# Mutating a minibinder against a Tannerella S23 ribosomal protein

The target was a protein from Tannerella annotated as an S23 ribosomal protein, possibly just one domain of it. The binding site ran along its helices and nearby loops, mixing hydrophobic side chains with charged ones.

Target sequence: MSREIRTHKDLLVWQQGMELVVLVYRMTWTFPKYEIYALSNQMQRAAVSIPTNVAEGFGRRGRQELVQFLYIALGSASEVETLLIIAERLNYINHESFRKTEELLDNIIRMIGGLIRSIKQKE

The starting binder, a helical miniprotein of 83 residues: SRARRRIRELIAEAGSLHGYYFVDFDDDDDEEARSSLVKVLEKIKDAMKDSGDDALEGVDLESLSLDEQFKLIREIVNSFYNQ

Every structure and outcome here was computed, and none came from an assay. Each mutant was built on the best design so far, the current lead, and compared with it. All mutations were in the binder.

## p.Gly15Ser/p.Leu66Phe

This pair scored below the starting design. Gly15, in the binder's first helix, had only grazed target Leu12 and Met111, and serine packed against both. Phe66, in the third helix, reached target Arg3, where leucine had made no steady contact. Meanwhile, binder Phe25 lost target Leu66 and binder Val77 lost target Leu12, so added bulk may have shifted the fit.

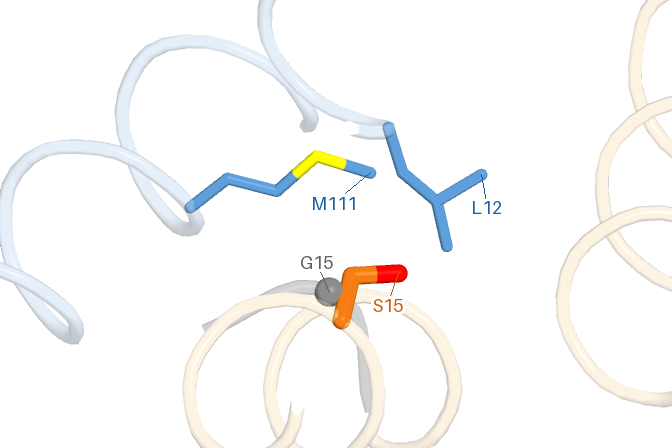
Position 15 in p.Gly15Ser beside target Leu12 and Met111, with the old side chain gray, the new one orange and target residues blue. Dashes in these pictures mark polar contacts in a single prediction; the text follows the consensus of the predictions, so the two can differ.

## p.Phe22Gln/p.Asp28Glu

Computed binding went down with these two mutations. Phe22, late in the first helix, had rested against target Arg6, Asp10, Leu11 and Phe58. Glutamine hydrogen-bonded to Arg6 and kept Leu11 but gave up the other two. Loop residue Glu28 merely brushed target Met1 and Arg3. A polar amide may have suited this partly hydrophobic patch poorly, though it was not tested alone.

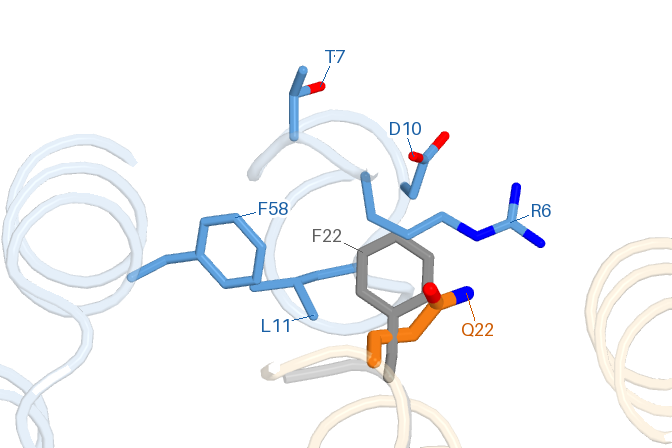
The p.Phe22Gln site with target Arg6, Asp10, Leu11 and Phe58.

## p.His18Gln/p.Tyr81Phe

The mutant was predicted to boost binding and became the current lead. In the first helix, Gln18 kept histidine's packing on target Leu11 and added hydrogen bonds to the backbone of Asp10 and Leu12. In the third, Phe81 gave up tyrosine's hydrogen bond to target Asn107, but its ring now touched Gln16 and Glu103 as well as Leu104 and Asn107. Either change could have supplied the gain.

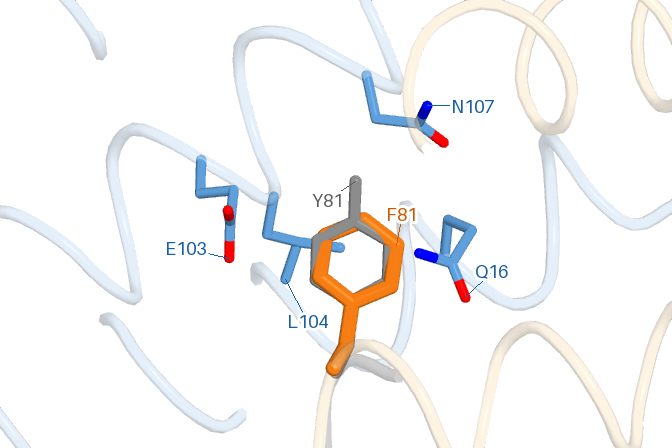
The p.Tyr81Phe site with target Gln16, Glu103, Leu104 and Asn107.

## p.Arg4Glu/p.Arg8Lys

These first-helix mutations brought a predicted loss. Binder Arg4 had formed a salt bridge with target Glu103, whereas glutamate, sharing that residue's charge, found no steady partner. Binder Arg8 had bridged target Glu103 and Asp106 and contacted Asn107. Lysine kept only the Glu103 bridge, plausibly because its small amine could not span partners as arginine's broad guanidinium group did.

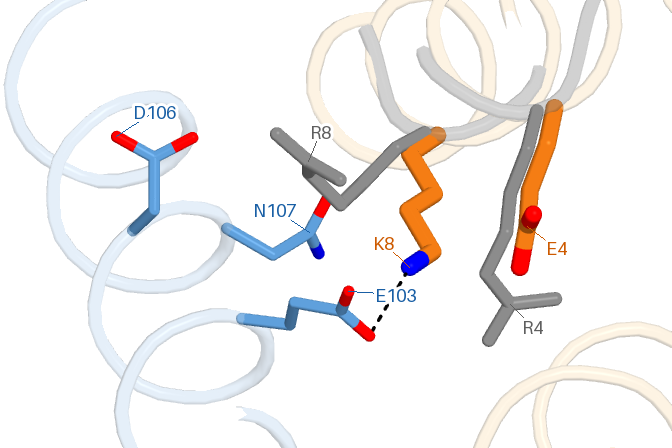
The p.Arg4Glu/p.Arg8Lys sites with target Glu103, Asp106 and Asn107.

## p.Gly15Arg/p.Asp67Leu

This combination scored far below the current lead, and the complex could not be modelled reliably. Arginine put a long, charged side chain where glycine had skimmed target Leu12 and Met111. Leucine replaced a third-helix aspartate that had paired with target Arg6, albeit close to the like-charged Glu4. Crowding or the missing salt bridge could have been responsible.

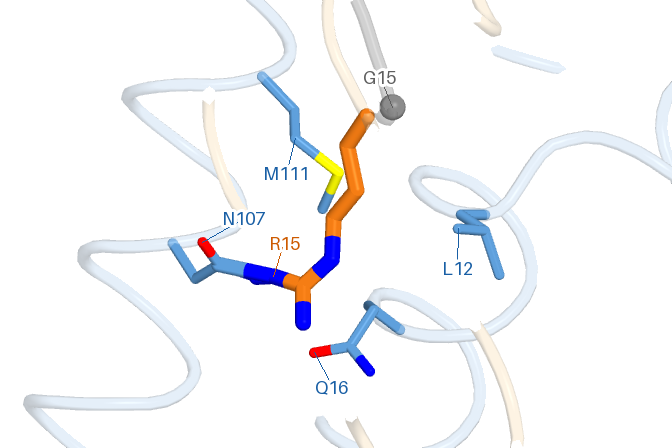
The p.Gly15Arg site with target Leu12, Gln16, Asn107 and Met111.

## p.Asp24Asn

Removing this charge left computed binding about the same. Asp24, in the loop after the first helix, had formed a salt bridge with target Arg61, while asparagine only grazed target Arg63. The bridge was apparently dispensable, and the current lead stayed.

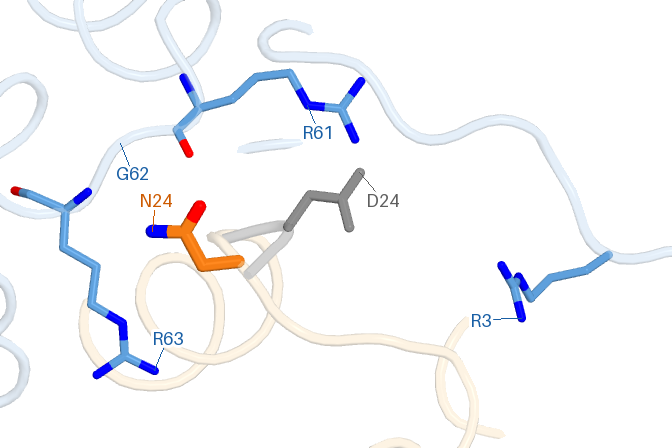
The p.Asp24Asn site with target Arg3, Arg61, Gly62 and Arg63.

## p.Gly15Ala

Alanine here was predicted to diminish binding. Its methyl group packed on target Leu12 and Met111, but binder Ser16, Phe22 and Phe25 lost their contacts with target Leu115, Phe58 and Gly62, respectively. This lone mutation suggested that the helix sat too close for even a small side chain, consistent with the serine and arginine mutants.

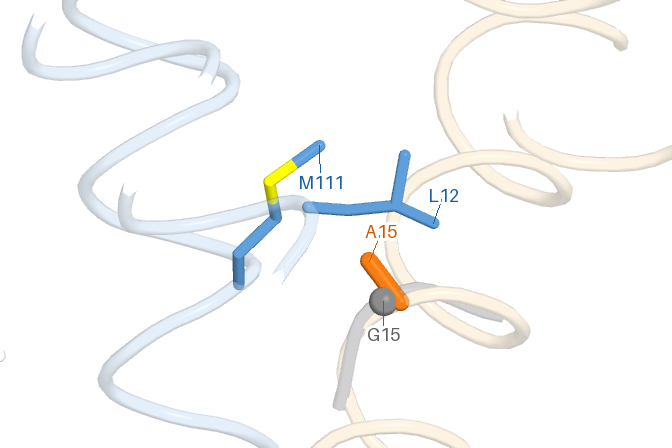
The p.Gly15Ala site with target Leu12 and Met111.

## p.Ser16Thr/p.Ala55Ser/p.Phe81Tyr

The triple mutant scored about level with the current lead and was not kept. Thr16 stayed against target Gly114 but lacked serine's hydrogen bonds to the backbone of Met111 and Leu115. Loop position 55 had no steady target contact either way. Tyr81 regained the hydrogen bond to target Asn107 while leaving Gln16, hinting that either aromatic ring could serve.

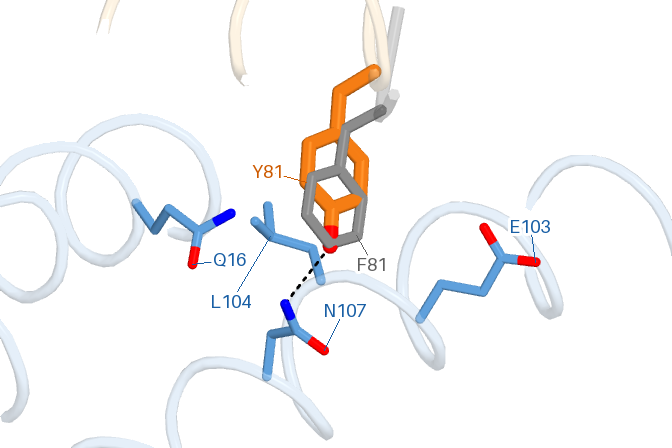
The p.Phe81Tyr site with target Gln16, Glu103, Leu104 and Asn107.

## p.Gln18Val/p.Phe22Ala

Predicted binding hardly moved, and the current lead stood. Val18 exchanged glutamine's hydrogen bonds to the target backbone for packing on Leu12. Ala22 only brushed target Arg6, Leu11 and Phe58, where the ring had packed broadly. The contacts did not explain this tolerance, which cautioned against blaming the earlier glutamine result simply on a missing ring.

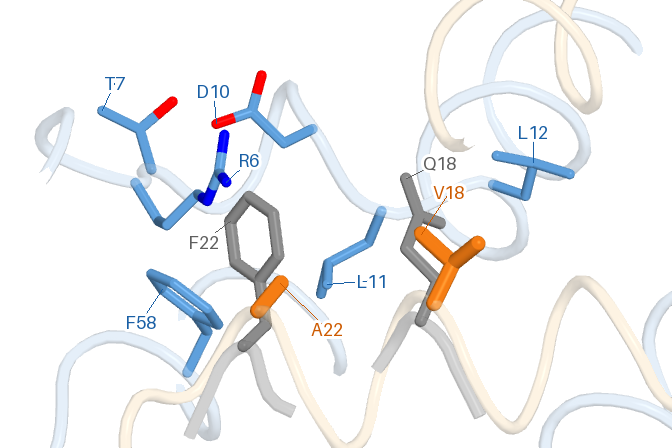
The p.Gln18Val/p.Phe22Ala sites with target Arg6, Asp10, Leu11, Leu12 and Phe58.

## p.Ile11Glu

This single mutation caused a large predicted loss, leaving no trustworthy model of the complex. Ile11, in the first helix, had only lightly touched target Leu12, Asn107 and Met111. Glutamate may have placed an unpaired charge in hydrophobic surroundings or disturbed the binder's own packing.

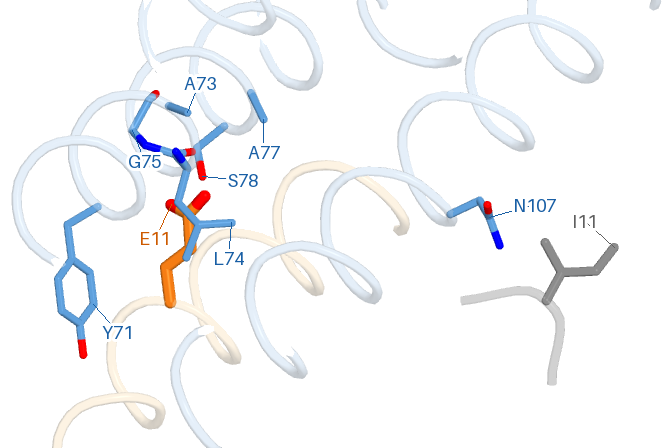
The p.Ile11Glu mutant laid onto the earlier design's pose, with target residues including Tyr71, Leu74, Ser78 and Asn107.

## p.Gly19Ala/p.Val23Ala/p.Asn78Lys

Computed binding went up, making this mutant the current lead. Gly19 had skimmed target Leu11, Phe58 and Leu115, and alanine packed on Leu115. One helical turn along, Ala23 loosened valine's contact with target Phe58 and Leu66. Position 78, in the third helix, had no steady contact before or after. Alanine may have filled a small gap at 19 and steadied the helix, but no mutant isolated its effect.

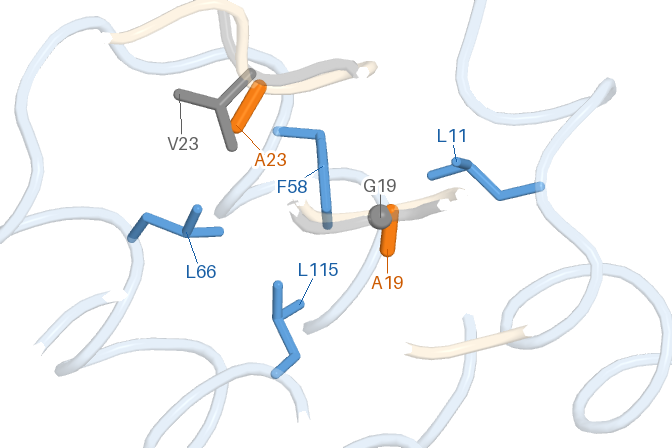
The p.Gly19Ala/p.Val23Ala sites with target Leu11, Phe58, Leu66 and Leu115.

## p.Ala19Leu/p.Leu66Ile/p.Phe81Met

Together these were predicted to diminish binding. Leu19 reached beyond target Leu115 to Leu11 and Leu70, and binder Ile66 grazed target Arg6. Met81 kept only target Leu104 from the ring's former partners, and binder Arg8 lost its bridge to target Asp106. Crowding at 19 or reduced coverage at 81 could have outweighed the new packing.

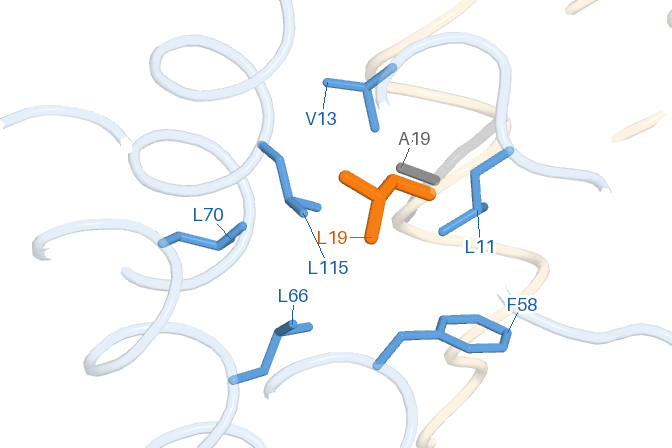
The p.Ala19Leu site with target Leu11, Phe58, Leu70 and Leu115.

## p.Arg8Lys/p.Phe81Leu

The double mutant scored below the current lead. Lys8 made neither of arginine's salt bridges and only skimmed target Glu103 and Asn107. Leu81 brushed target Gln16, losing the ring's packing on Glu103, Leu104 and Asn107. Both mutations thinned contact with the same target helix, so their costs could not be separated.

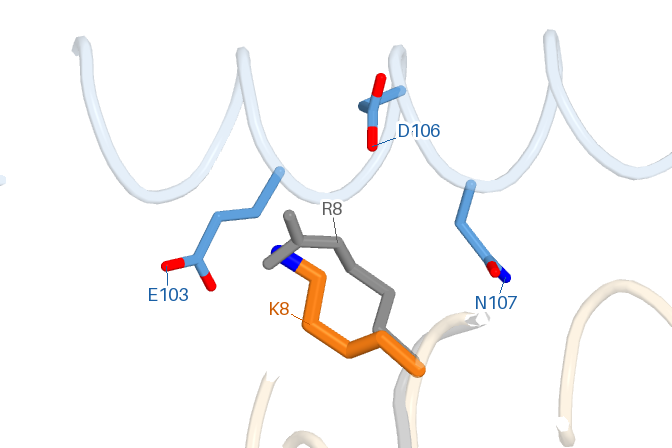
The p.Arg8Lys site with target Glu103, Asp106 and Asn107.

## p.Gly15Asn/p.Asp67Ile/p.Lys71Glu

Computed binding went down sharply, and no reliable docking emerged. Asparagine added bulk where glycine had faced target Leu12 and Met111. In the third helix, Asp67 had lain near target Glu4, and Lys71 had lacked a steady partner. Crowding at 15 fitted every substitution tried there, although both severe losses at that position also involved making 67 hydrophobic.

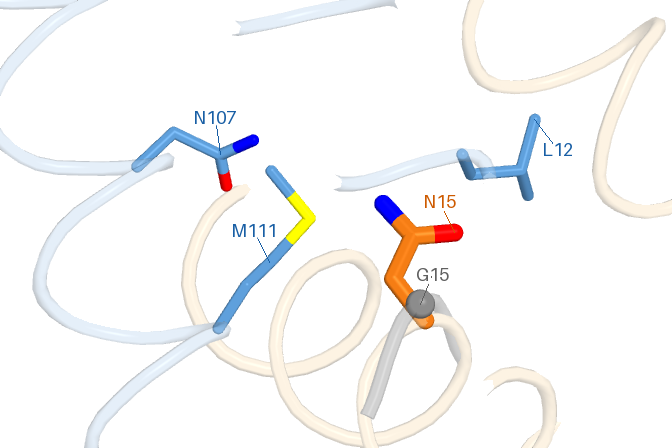
The p.Gly15Asn site with target Leu12, Asn107 and Met111.

## p.Asp26Glu/p.Arg74Asn

This pair gave a predicted gain and became the current lead. Loop residue Glu26 kept aspartate's salt bridge to target Arg63 and, being longer, also touched Lys122. In the third helix, Asn74 traded arginine's packing on target Gln15 for a hydrogen bond to the backbone of Asp10, which binder Gln18 relinquished. Either the added reach or the compact amide may have helped.

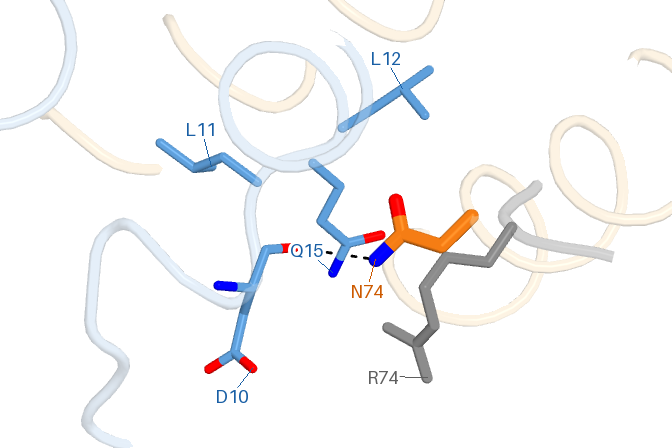
The p.Arg74Asn site with target Asp10, Leu11, Leu12 and Gln15.

## p.Phe25Gln

Glutamine at this loop position scored below the current lead. Phe25 had lain against target Gly62, Arg63, Leu66 and Ile119, whereas glutamine held no steady contact. Neighboring binder Glu26 also lost target Arg63 and Lys122. The hydrophobic ring had probably anchored the loop and positioned that glutamate.

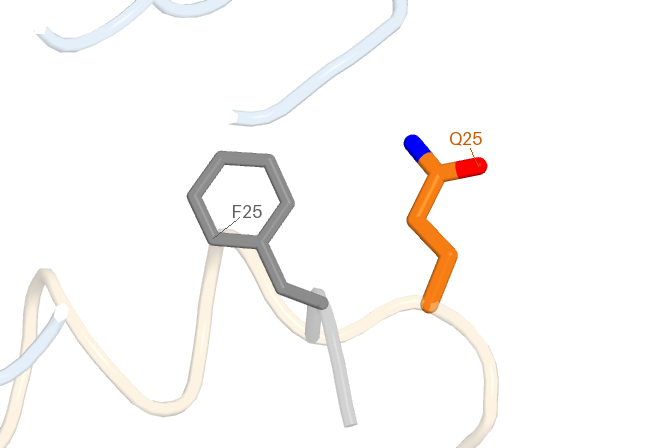
The p.Phe25Gln site, with the old binder laid onto the new pose and no target residue near enough to draw.

## p.Val77Ala

Trimming this third-helix side chain was predicted to boost binding, and the mutation was kept. Valine had packed on target Leu12 and Gln16, and alanine retained only Leu12. One turn along, binder Phe81 regained target Leu104, although Ala12 and Ser16 lost packing on target Met111 and Leu115. The smaller residue may have let the third helix settle closer.

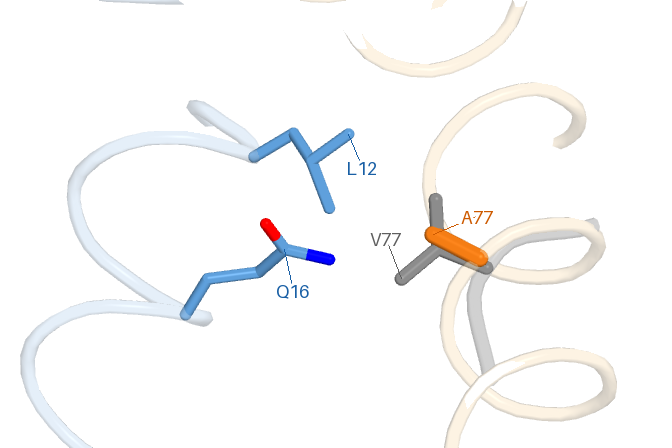
The p.Val77Ala site with target Leu12 and Gln16.

## The final design

That last mutant was the best overall, scoring far above the start with a confidently predicted interface. It carried p.His18Gln/p.Gly19Ala/p.Val23Ala/p.Asp26Glu/p.Arg74Asn/p.Val77Ala/p.Asn78Lys/p.Tyr81Phe.

Final sequence: SRARRRIRELIAEAGSLQAYYFADFEDDDDEEARSSLVKVLEKIKDAMKDSGDDALEGVDLESLSLDEQFKLINEIAKSFFNQ

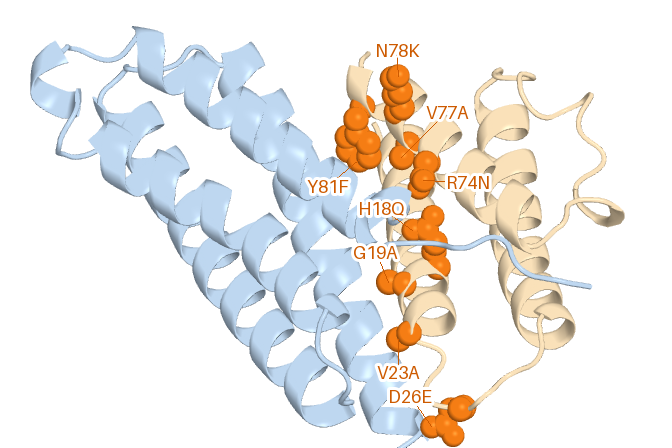
The whole final complex, with the target pale blue, the binder pale orange and side chains that differ from the start as orange spheres.

## What this target wants

The predictions favored a close-fitting first helix, with glycine at binder position 15 facing target Leu12 and Met111, and hydrophobic Ile11 nearby. Alanine was preferred at 77, against target Leu12, and was retained at 19, against Leu11 and Leu115.

Aromatic rings covered the ends of the site. Phe25 on target Gly62, Arg63 and Leu66 had the clearest support, while phenylalanine or tyrosine suited position 81, near target Leu104 and Asn107. Tyr20 lay on target Ser118, Ile119 and Lys122 but was never varied.

The favored polar contacts, all tested alongside other mutations, were Arg4 and Arg8 at the target's acidic Glu103 and Asp106 patch, Glu26 at target Arg63, and Asn74 at the backbone of target Asp10. Positions 16, 18, 22 and 24 tolerated some change.

The models argued against any side chain at 15, glutamate at 11 and glutamine at 25. Less certainly, they disfavored weakening the arginine pair, bulk at 19, hydrophobic residues at 67 and losing the ring at 81.